# Which replacements suit a nanobody against a bacterial SCP2 domain-containing protein?

Target, a bacterial SCP2 domain-containing protein: MPATLSLVDYFSVALPNILRQRAQHATAAGVNIRFVVTGRGGGTWTLRLRPPSACVVQGAEWKADLIVSITVPQMRHMLAGTFDARRAIARGDIDLRGDVSLLKHVAFLLQAQNPAGQTAQAL

Starting nanobody (VHH): QVQLVESGGGLVQAGGSLTLSCVASGRTRFILANGWFRQAPGKEREFVAAITRIGGSTNYADSVKGRFTISRDDAKNTVYLQMNSLKPEETAVYYCAAGRDNPASPDPDDYDYWGQGTQVTVSS

Predicted structure:
Amino acid sequence: MPATLSLVDYFSVALPNILRQRAQHATAAGVNIRFVVTGRGGGTWTLRLRPPSACVVQGAEWKADLIVSITVPQMRHMLAGTFDARRAIARGDIDLRGDVSLLKHVAFLLQAQNPAGQTAQAL
Amino acid sequence: QVQLVESGGGLVQAGGSLTLSCVASGRTRFILANGWFRQAPGKEREFVAAITRIGGSTNYADSVKGRFTISRDDAKNTVYLQMNSLKPEETAVYYCAAGRDNPASPDPDDYDYWGQGTQVTVSS
């Protein structure tokens, strides 16, 4: 799938649209999840997955229940559906802090991004 | 694991200056924030200053704002605390802290790694 979608566009456009389309699932988690994506083209975003609505906020002002720290190349692999978790952990390219059981919510959101063209088509 | 080692503590006269250093070693790739805390005898540990690795945002306790400066040298994995115009009540053990989240937090629970501390004594 195309790697042409920037991480900024994913977190600022694609992911908020996914959260709006899946609002009941997204708000039911009742948690905040932060992505800290290190390297050129990265950034810090906090997913607020709780009532009254789910959203993506740039930065780290909210407390997070899970912090996913990951390199830009590995984040792009996640979005492309080519992420190898065992290799990323072995290489030290990902760190998880907090309630790791929340990764199921991360997997759900990333599946919707896998085809960037499908996000546009679905609307 | 991450190890933090403070240095630069010592005896200084009131009004003087001192620079503390904190060197990190081990798996430092995802250290995203650094802090300084201090504890005087018989008192609770208190926040002094913090800095984020990404963006360089800083946070200072009101009591040190304008006199203390936190900075970071990524190439050396080192965090500094420049302390100017020191007061006798700032006598304490100063602790370096490092966290795996990216806020410049005053909350010690947001830090995952701690140094053993360095004594700063400010005489009248």

The site lies mostly on the target's strands and loops, mixing uncharged residues such as Val36, Ser69 and Ile94 with charged Arg34, Lys63, Asp93, Asp95 and Arg97. The binder meets it through its CDR1 and CDR3 loops. Numbering runs sequentially along each chain, without an antibody scheme.

All structures and outcomes here are computed, and none is measured.

## 1. D101I

The binder's Asp101, in CDR3, rests against target Arg34 and Ile67 and forms a salt bridge with the arginine. True or false: D101I strengthens predicted binding.

False; predicted binding gets much weaker. The variant cannot be placed reliably, probably because isoleucine cannot balance Arg34's charge.

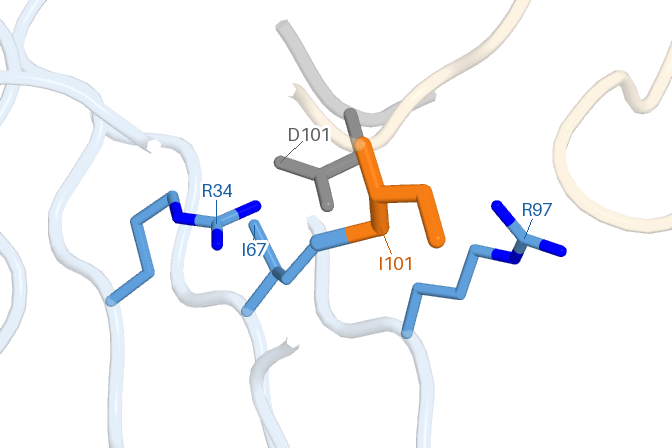
D101I is shown with the old side chain gray, the new one orange, and target Arg34, Ile67 and Arg97 blue. Dashes in these pictures mark polar contacts in a single prediction; the description keeps to bonds found in a majority of the models.

## 2. F30K

The binder's Phe30, in CDR1, nestles against target Thr38, Ser69, Ile70, Asp93, Ile94 and Asp95. Quick check on F30K: gain, loss, or wash?

A large predicted loss, with no dependable arrangement. Despite the nearby aspartates, a flexible, charged lysine seems a poor substitute for a broad ring.

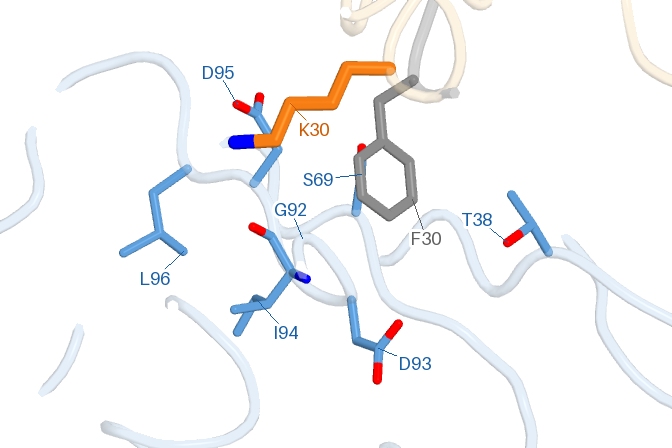
F30K is overlaid on the earlier pose near target Asp93, Ile94 and Asp95.

## 3. F30S

Serine puts a small polar group where the binder's Phe30 covers that same patch. Does F30S retain less affinity than the best design so far?

Yes, far less is predicted. Its placement is uncertain, and serine is probably too short to span the patch.

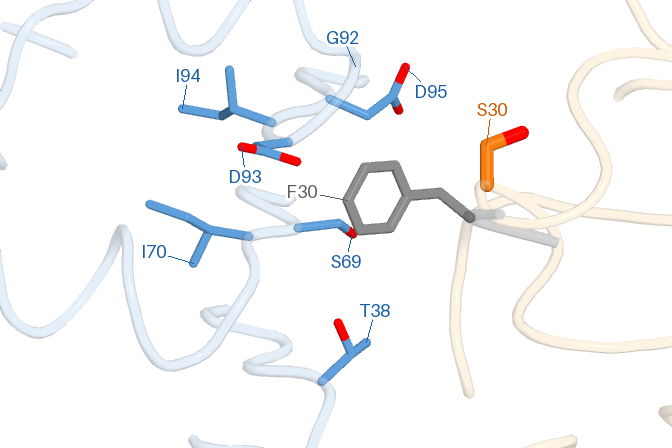
F30S is laid onto the earlier pose beside target Thr38, Ser69 and Ile70.

## 4. F30H

Histidine keeps a ring where the binder's Phe30 meets target Ile70 and Ile94. Does F30H reduce affinity?

Yes, it sharply reduces predicted affinity. No clear binding geometry emerges, suggesting that a smaller, more polar ring is not enough.

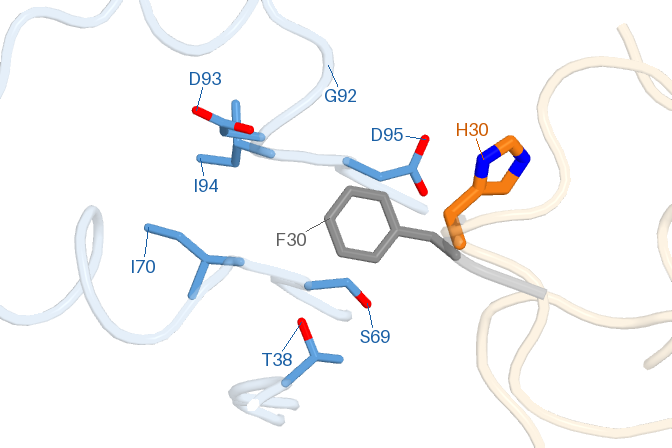
F30H is superimposed on the earlier pose near target Ile70 and Ile94.

## 5. F30N

Asparagine offers an amide where the binder's Phe30 touches target Ser69, Asp95 and their neighbours. What does F30N do to affinity?

It lowers computed affinity greatly and leaves the contacts unresolved. Hydrogen-bonding groups apparently cannot make up for a large nonpolar surface, and the starting design stays.

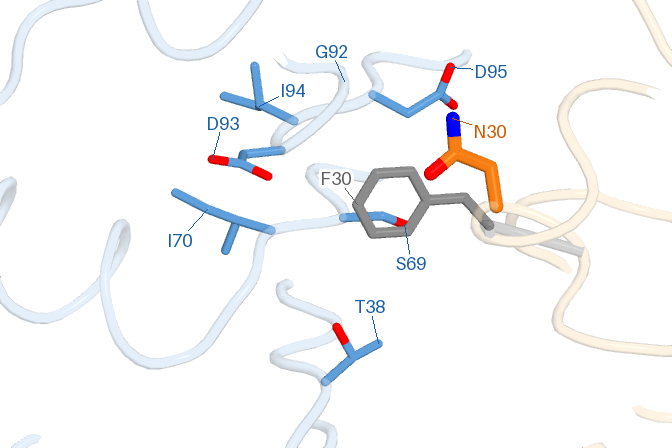
F30N is set on the earlier pose by target Ser69, Asp93 and Asp95.

## 6. L32H

The binder's Leu32, in CDR1, leans on target Val36. True or false: L32H strengthens predicted binding.

True, predicted binding improves greatly, and L32H is carried forward. His32 keeps the Val36 contact and adds a hydrogen bond to target Ser69. Its ring likely suits a spot where nonpolar surface adjoins a hydroxyl.

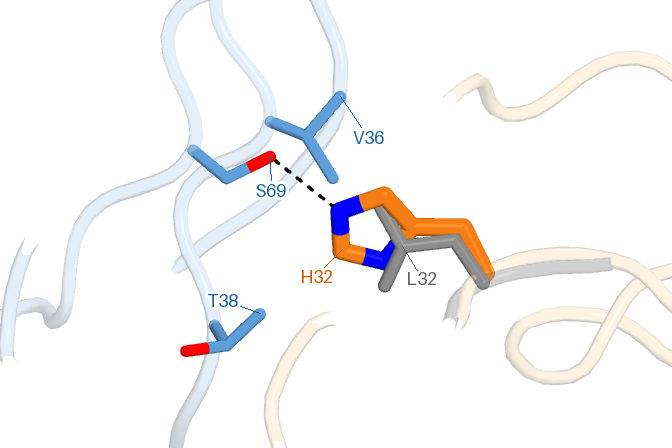
L32H appears with target Val36, Thr38 and Ser69.

## 7. D107Y

The binder's Asp107, in CDR3, forms a salt bridge with target Lys63. Is D107Y a gain, a loss, or a wash?

A large modelled loss against the His32 design. There is no trustworthy pose to inspect, but removing a charge partner for Lys63 is a plausible cause.

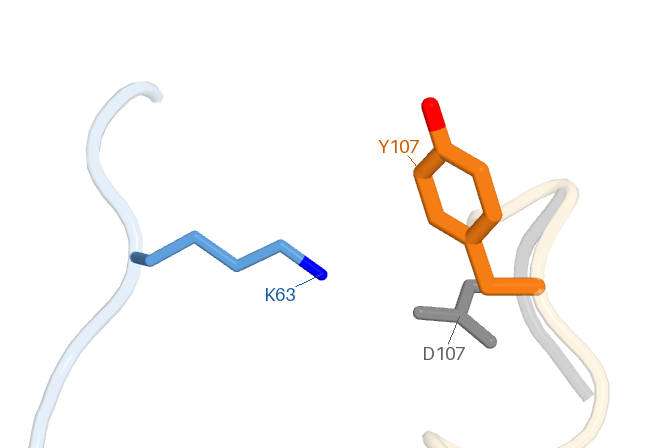
D107Y is overlaid on the earlier pose beside target Lys63.

## 8. H32T

The binder's His32 touches target Val36 and hydrogen-bonds to Ser69. Does H32T retain less affinity than the best design so far?

Yes, it is expected to retain much less, and its position is unclear. Threonine can also hydrogen-bond, but may be too short to serve both target residues.

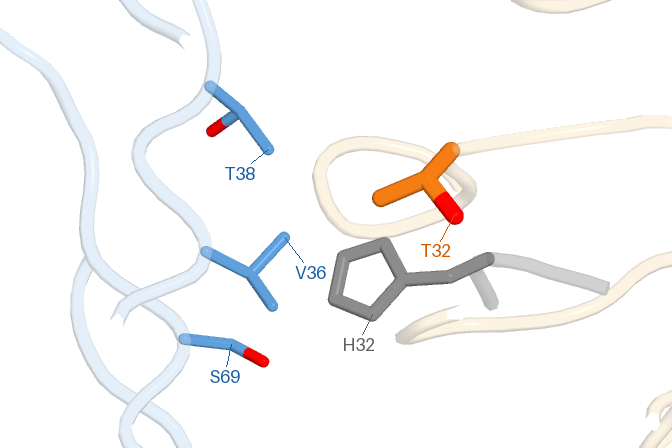
H32T is shown beside target Val36, Thr38 and Ser69.

## 9. Y111Q and D112G

In the binder's CDR3, Tyr111 grazes target Arg97, while Asp112 lies against it in a salt bridge. Do Y111Q and D112G together reduce affinity?

Yes, predicted affinity falls steeply, without a reliable complex. Losing the bridge or loosening the loop with glycine could be responsible, though the two effects cannot be separated.

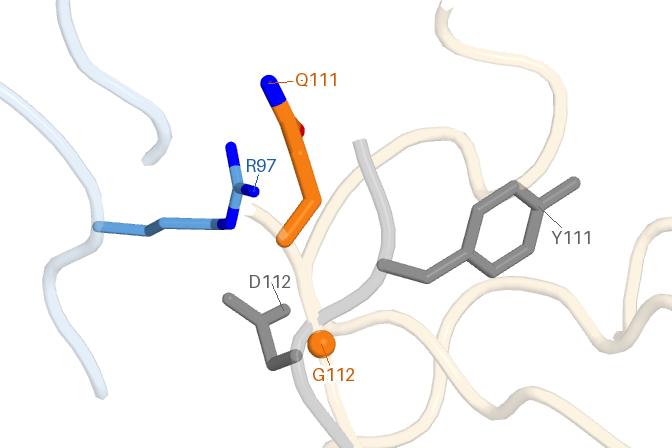
Y111Q and D112G are laid onto the earlier pose near target Arg97.

## 10. R29L and N102W

The binder's Arg29, in CDR1, touches target Thr71, hydrogen-bonds to the Gly92 backbone and pairs with Asp93. Its Asn102, in CDR3, contacts and hydrogen-bonds to target Thr44. What do R29L and N102W do to affinity?

They lower predicted affinity considerably. Leu29 only brushes target Thr38, Thr71 and Gly92, while Trp102 rests on Thr44 and Ala60. Binder Asp107 also loses its bridge to target Lys63. The lost polar contacts probably outweigh the new packing, but neither replacement is tested alone.

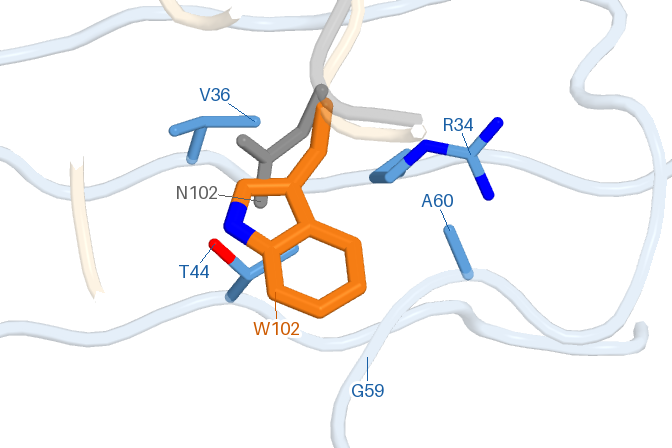
N102W appears with target Arg34, Val36, Thr44 and Ala60.

## 11. R100D

The binder's Arg100, in CDR3, forms a salt bridge with target Asp95 and lies against Arg97, which is also positive. True or false: R100D strengthens predicted binding.

False; predicted binding is far weaker, with no settled placement. Aspartate might attract Arg97, but it is short and would likely repel Asp95.

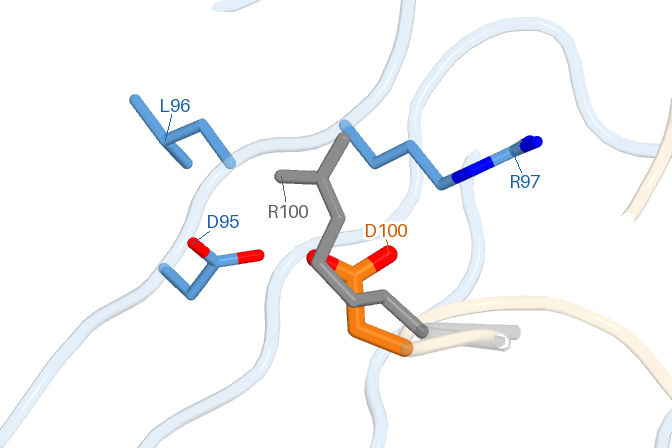
R100D is set on the earlier pose near target Asp95, Leu96 and Arg97.

## 12. R100F

Phenylalanine brings a neutral ring where the binder's Arg100 meets target Asp95 and Arg97. Quick check on R100F: gain, loss, or wash?

A heavy computed loss, with uncertain contacts. The bridge to Asp95 seems worth more than relief from the neighbouring positive charge.

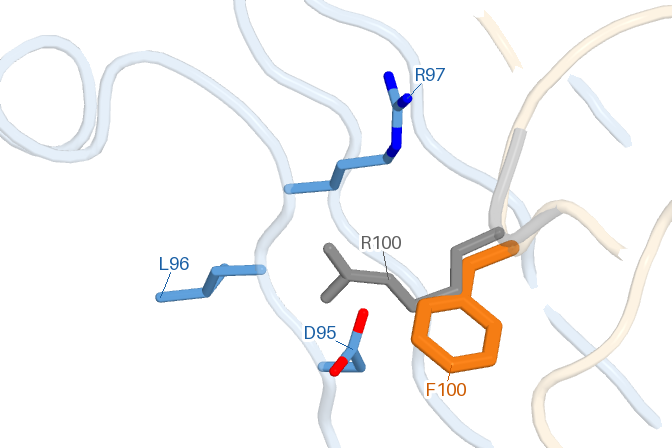
R100F is superimposed on the earlier pose beside target Asp95 and Arg97.

## 13. F30W and P103R

The binder's Phe30 covers its patch around target Ile70 and Ile94, now including Thr71. Its Pro103, in CDR3, touches target Ala60. Does the variant with F30W and P103R retain less affinity than the best design so far?

No, it is predicted to hold more, and both replacements are carried forward. Trp30 keeps most of the patch, giving up Thr38 and Thr71, and hydrogen-bonds to the target's Gly92 backbone. Arg103 touches Ala60 and hydrogen-bonds to its backbone, though it sits near the target's positive Arg34. Binder Asn102 gains contact with target Val36, while binder Arg29 leaves Thr71. The new backbone bonds may explain the gain, but neither replacement can be credited alone.

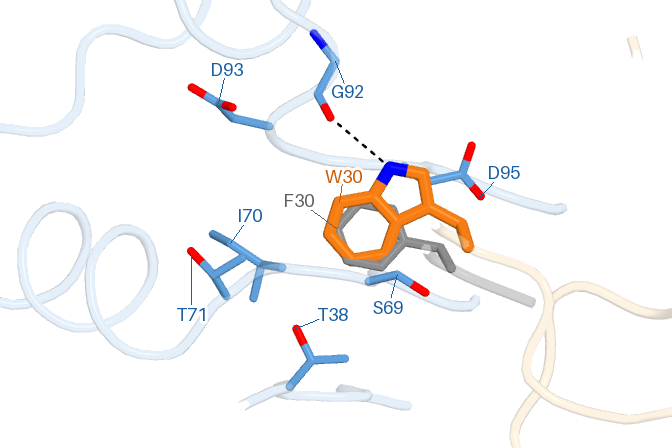
F30W is shown among target Ser69, Ile70, Gly92 and Asp95.

## 14. Y111F

The binder's Tyr111 makes only glancing contact with target Arg97. Does Y111F reduce affinity?

No, it leaves predicted affinity about as it is. Phe111 skims Arg97 just as lightly, so the hydroxyl seems to matter little. The best design so far keeps tyrosine.

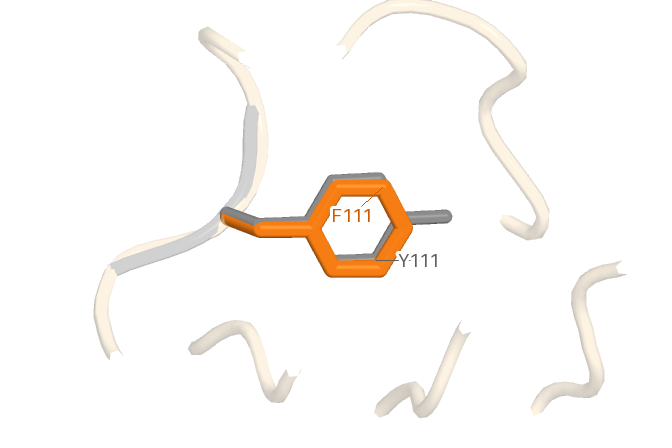
Y111F is shown with no target residue close enough to be drawn.

## 15. R100N and D110W

In CDR3, the binder's Arg100 pairs with target Asp95 and touches Arg97, while its Asp110 pairs with target Lys63. What do R100N and D110W do to affinity?

They lower modelled affinity greatly. Asn100 still touches Arg97 and Trp110 lies on target Trp62 and Lys63, but both salt bridges vanish. So do the links from binder Asp107 to Lys63 and binder Trp30 to target Gly92, although binder Arg103 is no longer close to target Arg34. Packing apparently cannot replace the charge pairs, though each replacement's share is unknown.

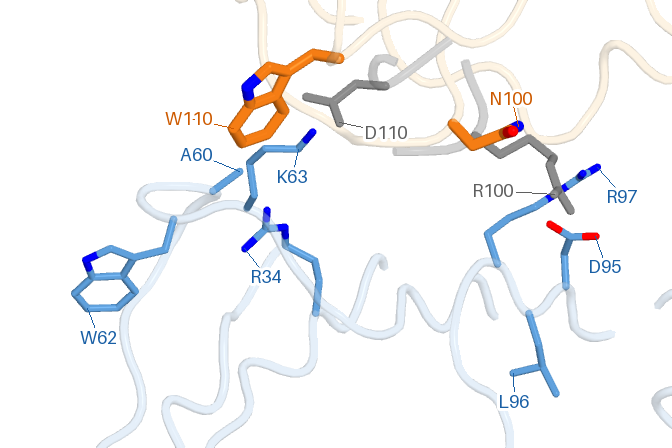
R100N and D110W appear with target Trp62, Lys63, Asp95 and Arg97.

## 16. R29Y and H32M

The binder's Arg29 bonds to the target's Gly92 backbone and pairs with Asp93. Its His32 rests on target Val36 and Ser69, hydrogen-bonding to the latter. True or false: R29Y with H32M strengthens predicted binding.

False; predicted binding weakens greatly, and no convincing pose results. Tyrosine lacks the charge and methionine is a poor hydrogen-bond partner, so either or both may be responsible.

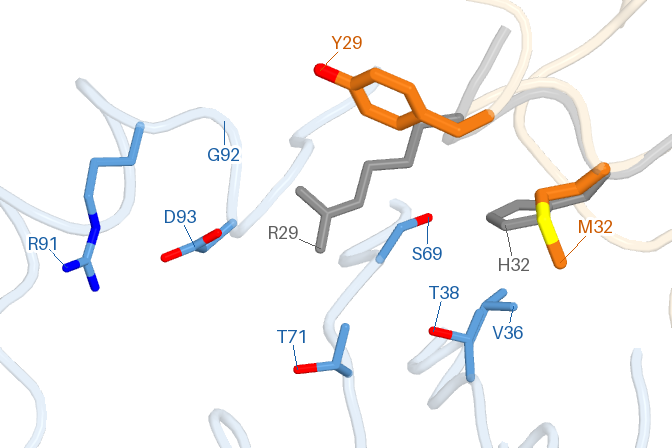
R29Y and H32M are overlaid on the earlier pose near target Val36, Ser69, Gly92 and Asp93.

## 17. W30H

The binder's Trp30 covers target Ser69, Ile70 and Asp93 through Asp95, and bonds to the Gly92 backbone. Is W30H a gain, a loss, or a wash?

A large predicted loss, with the geometry left in doubt. Histidine also has a ring nitrogen that can donate a hydrogen bond, but probably offers too little nonpolar surface.

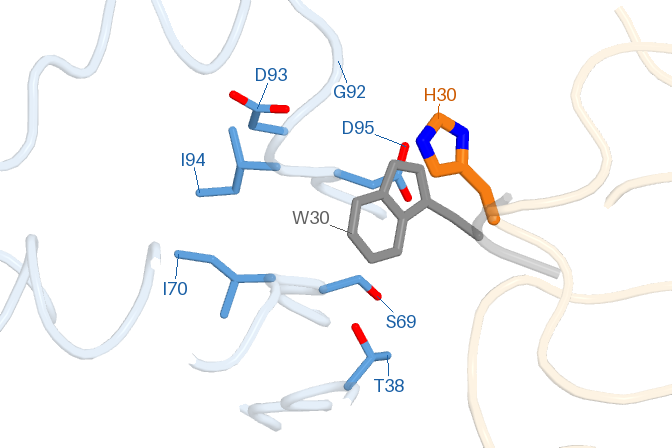
W30H is laid onto the earlier pose by target Ile70, Gly92 and Ile94.

## Which design comes out best?

The overall best carries F30W, L32H and P103R. It is predicted to bind far better than the start, with a confidently modelled interface.

Final nanobody: QVQLVESGGGLVQAGGSLTLSCVASGRTRWIHANGWFRQAPGKEREFVAAITRIGGSTNYADSVKGRFTISRDDAKNTVYLQMNSLKPEETAVYYCAAGRDNRASPDPDDYDYWGQGTQVTVSS

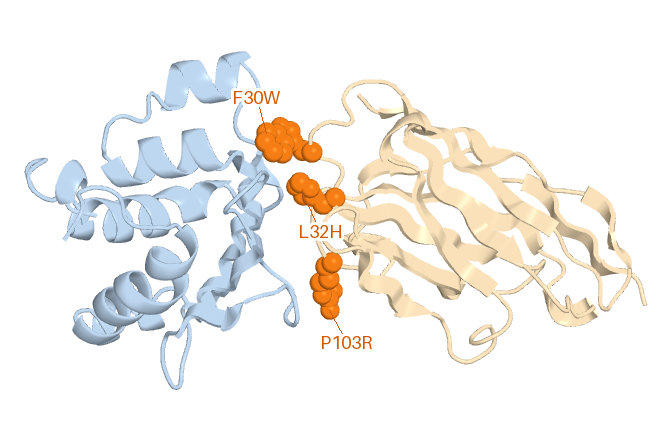
The final complex shows the target pale blue and the binder pale orange, with the side chains from F30W, L32H and P103R as orange spheres.

## What does this target want from a binder?

In CDR1, the predictions favor a large aromatic side chain at position 30, over target Ile70 and Ile94, and histidine at 32 to reach both Val36 and Ser69. Binder Arg29 complements target Asp93, although it is changed only in paired replacements.

In CDR3, they favor matched charges: binder Arg100 with target Asp95, Asp101 with Arg34, and Asp107 with Lys63. Paired replacements give less direct support for the binder's Asp110 and Asp112 salt bridges and its Asn102 and Arg103 hydrogen bonds. Position 111 accepts tyrosine or phenylalanine.

The predictions argue against small or strongly polar residues at 30, threonine at 32, and trading a salt bridge for hydrophobic bulk or a reversed charge.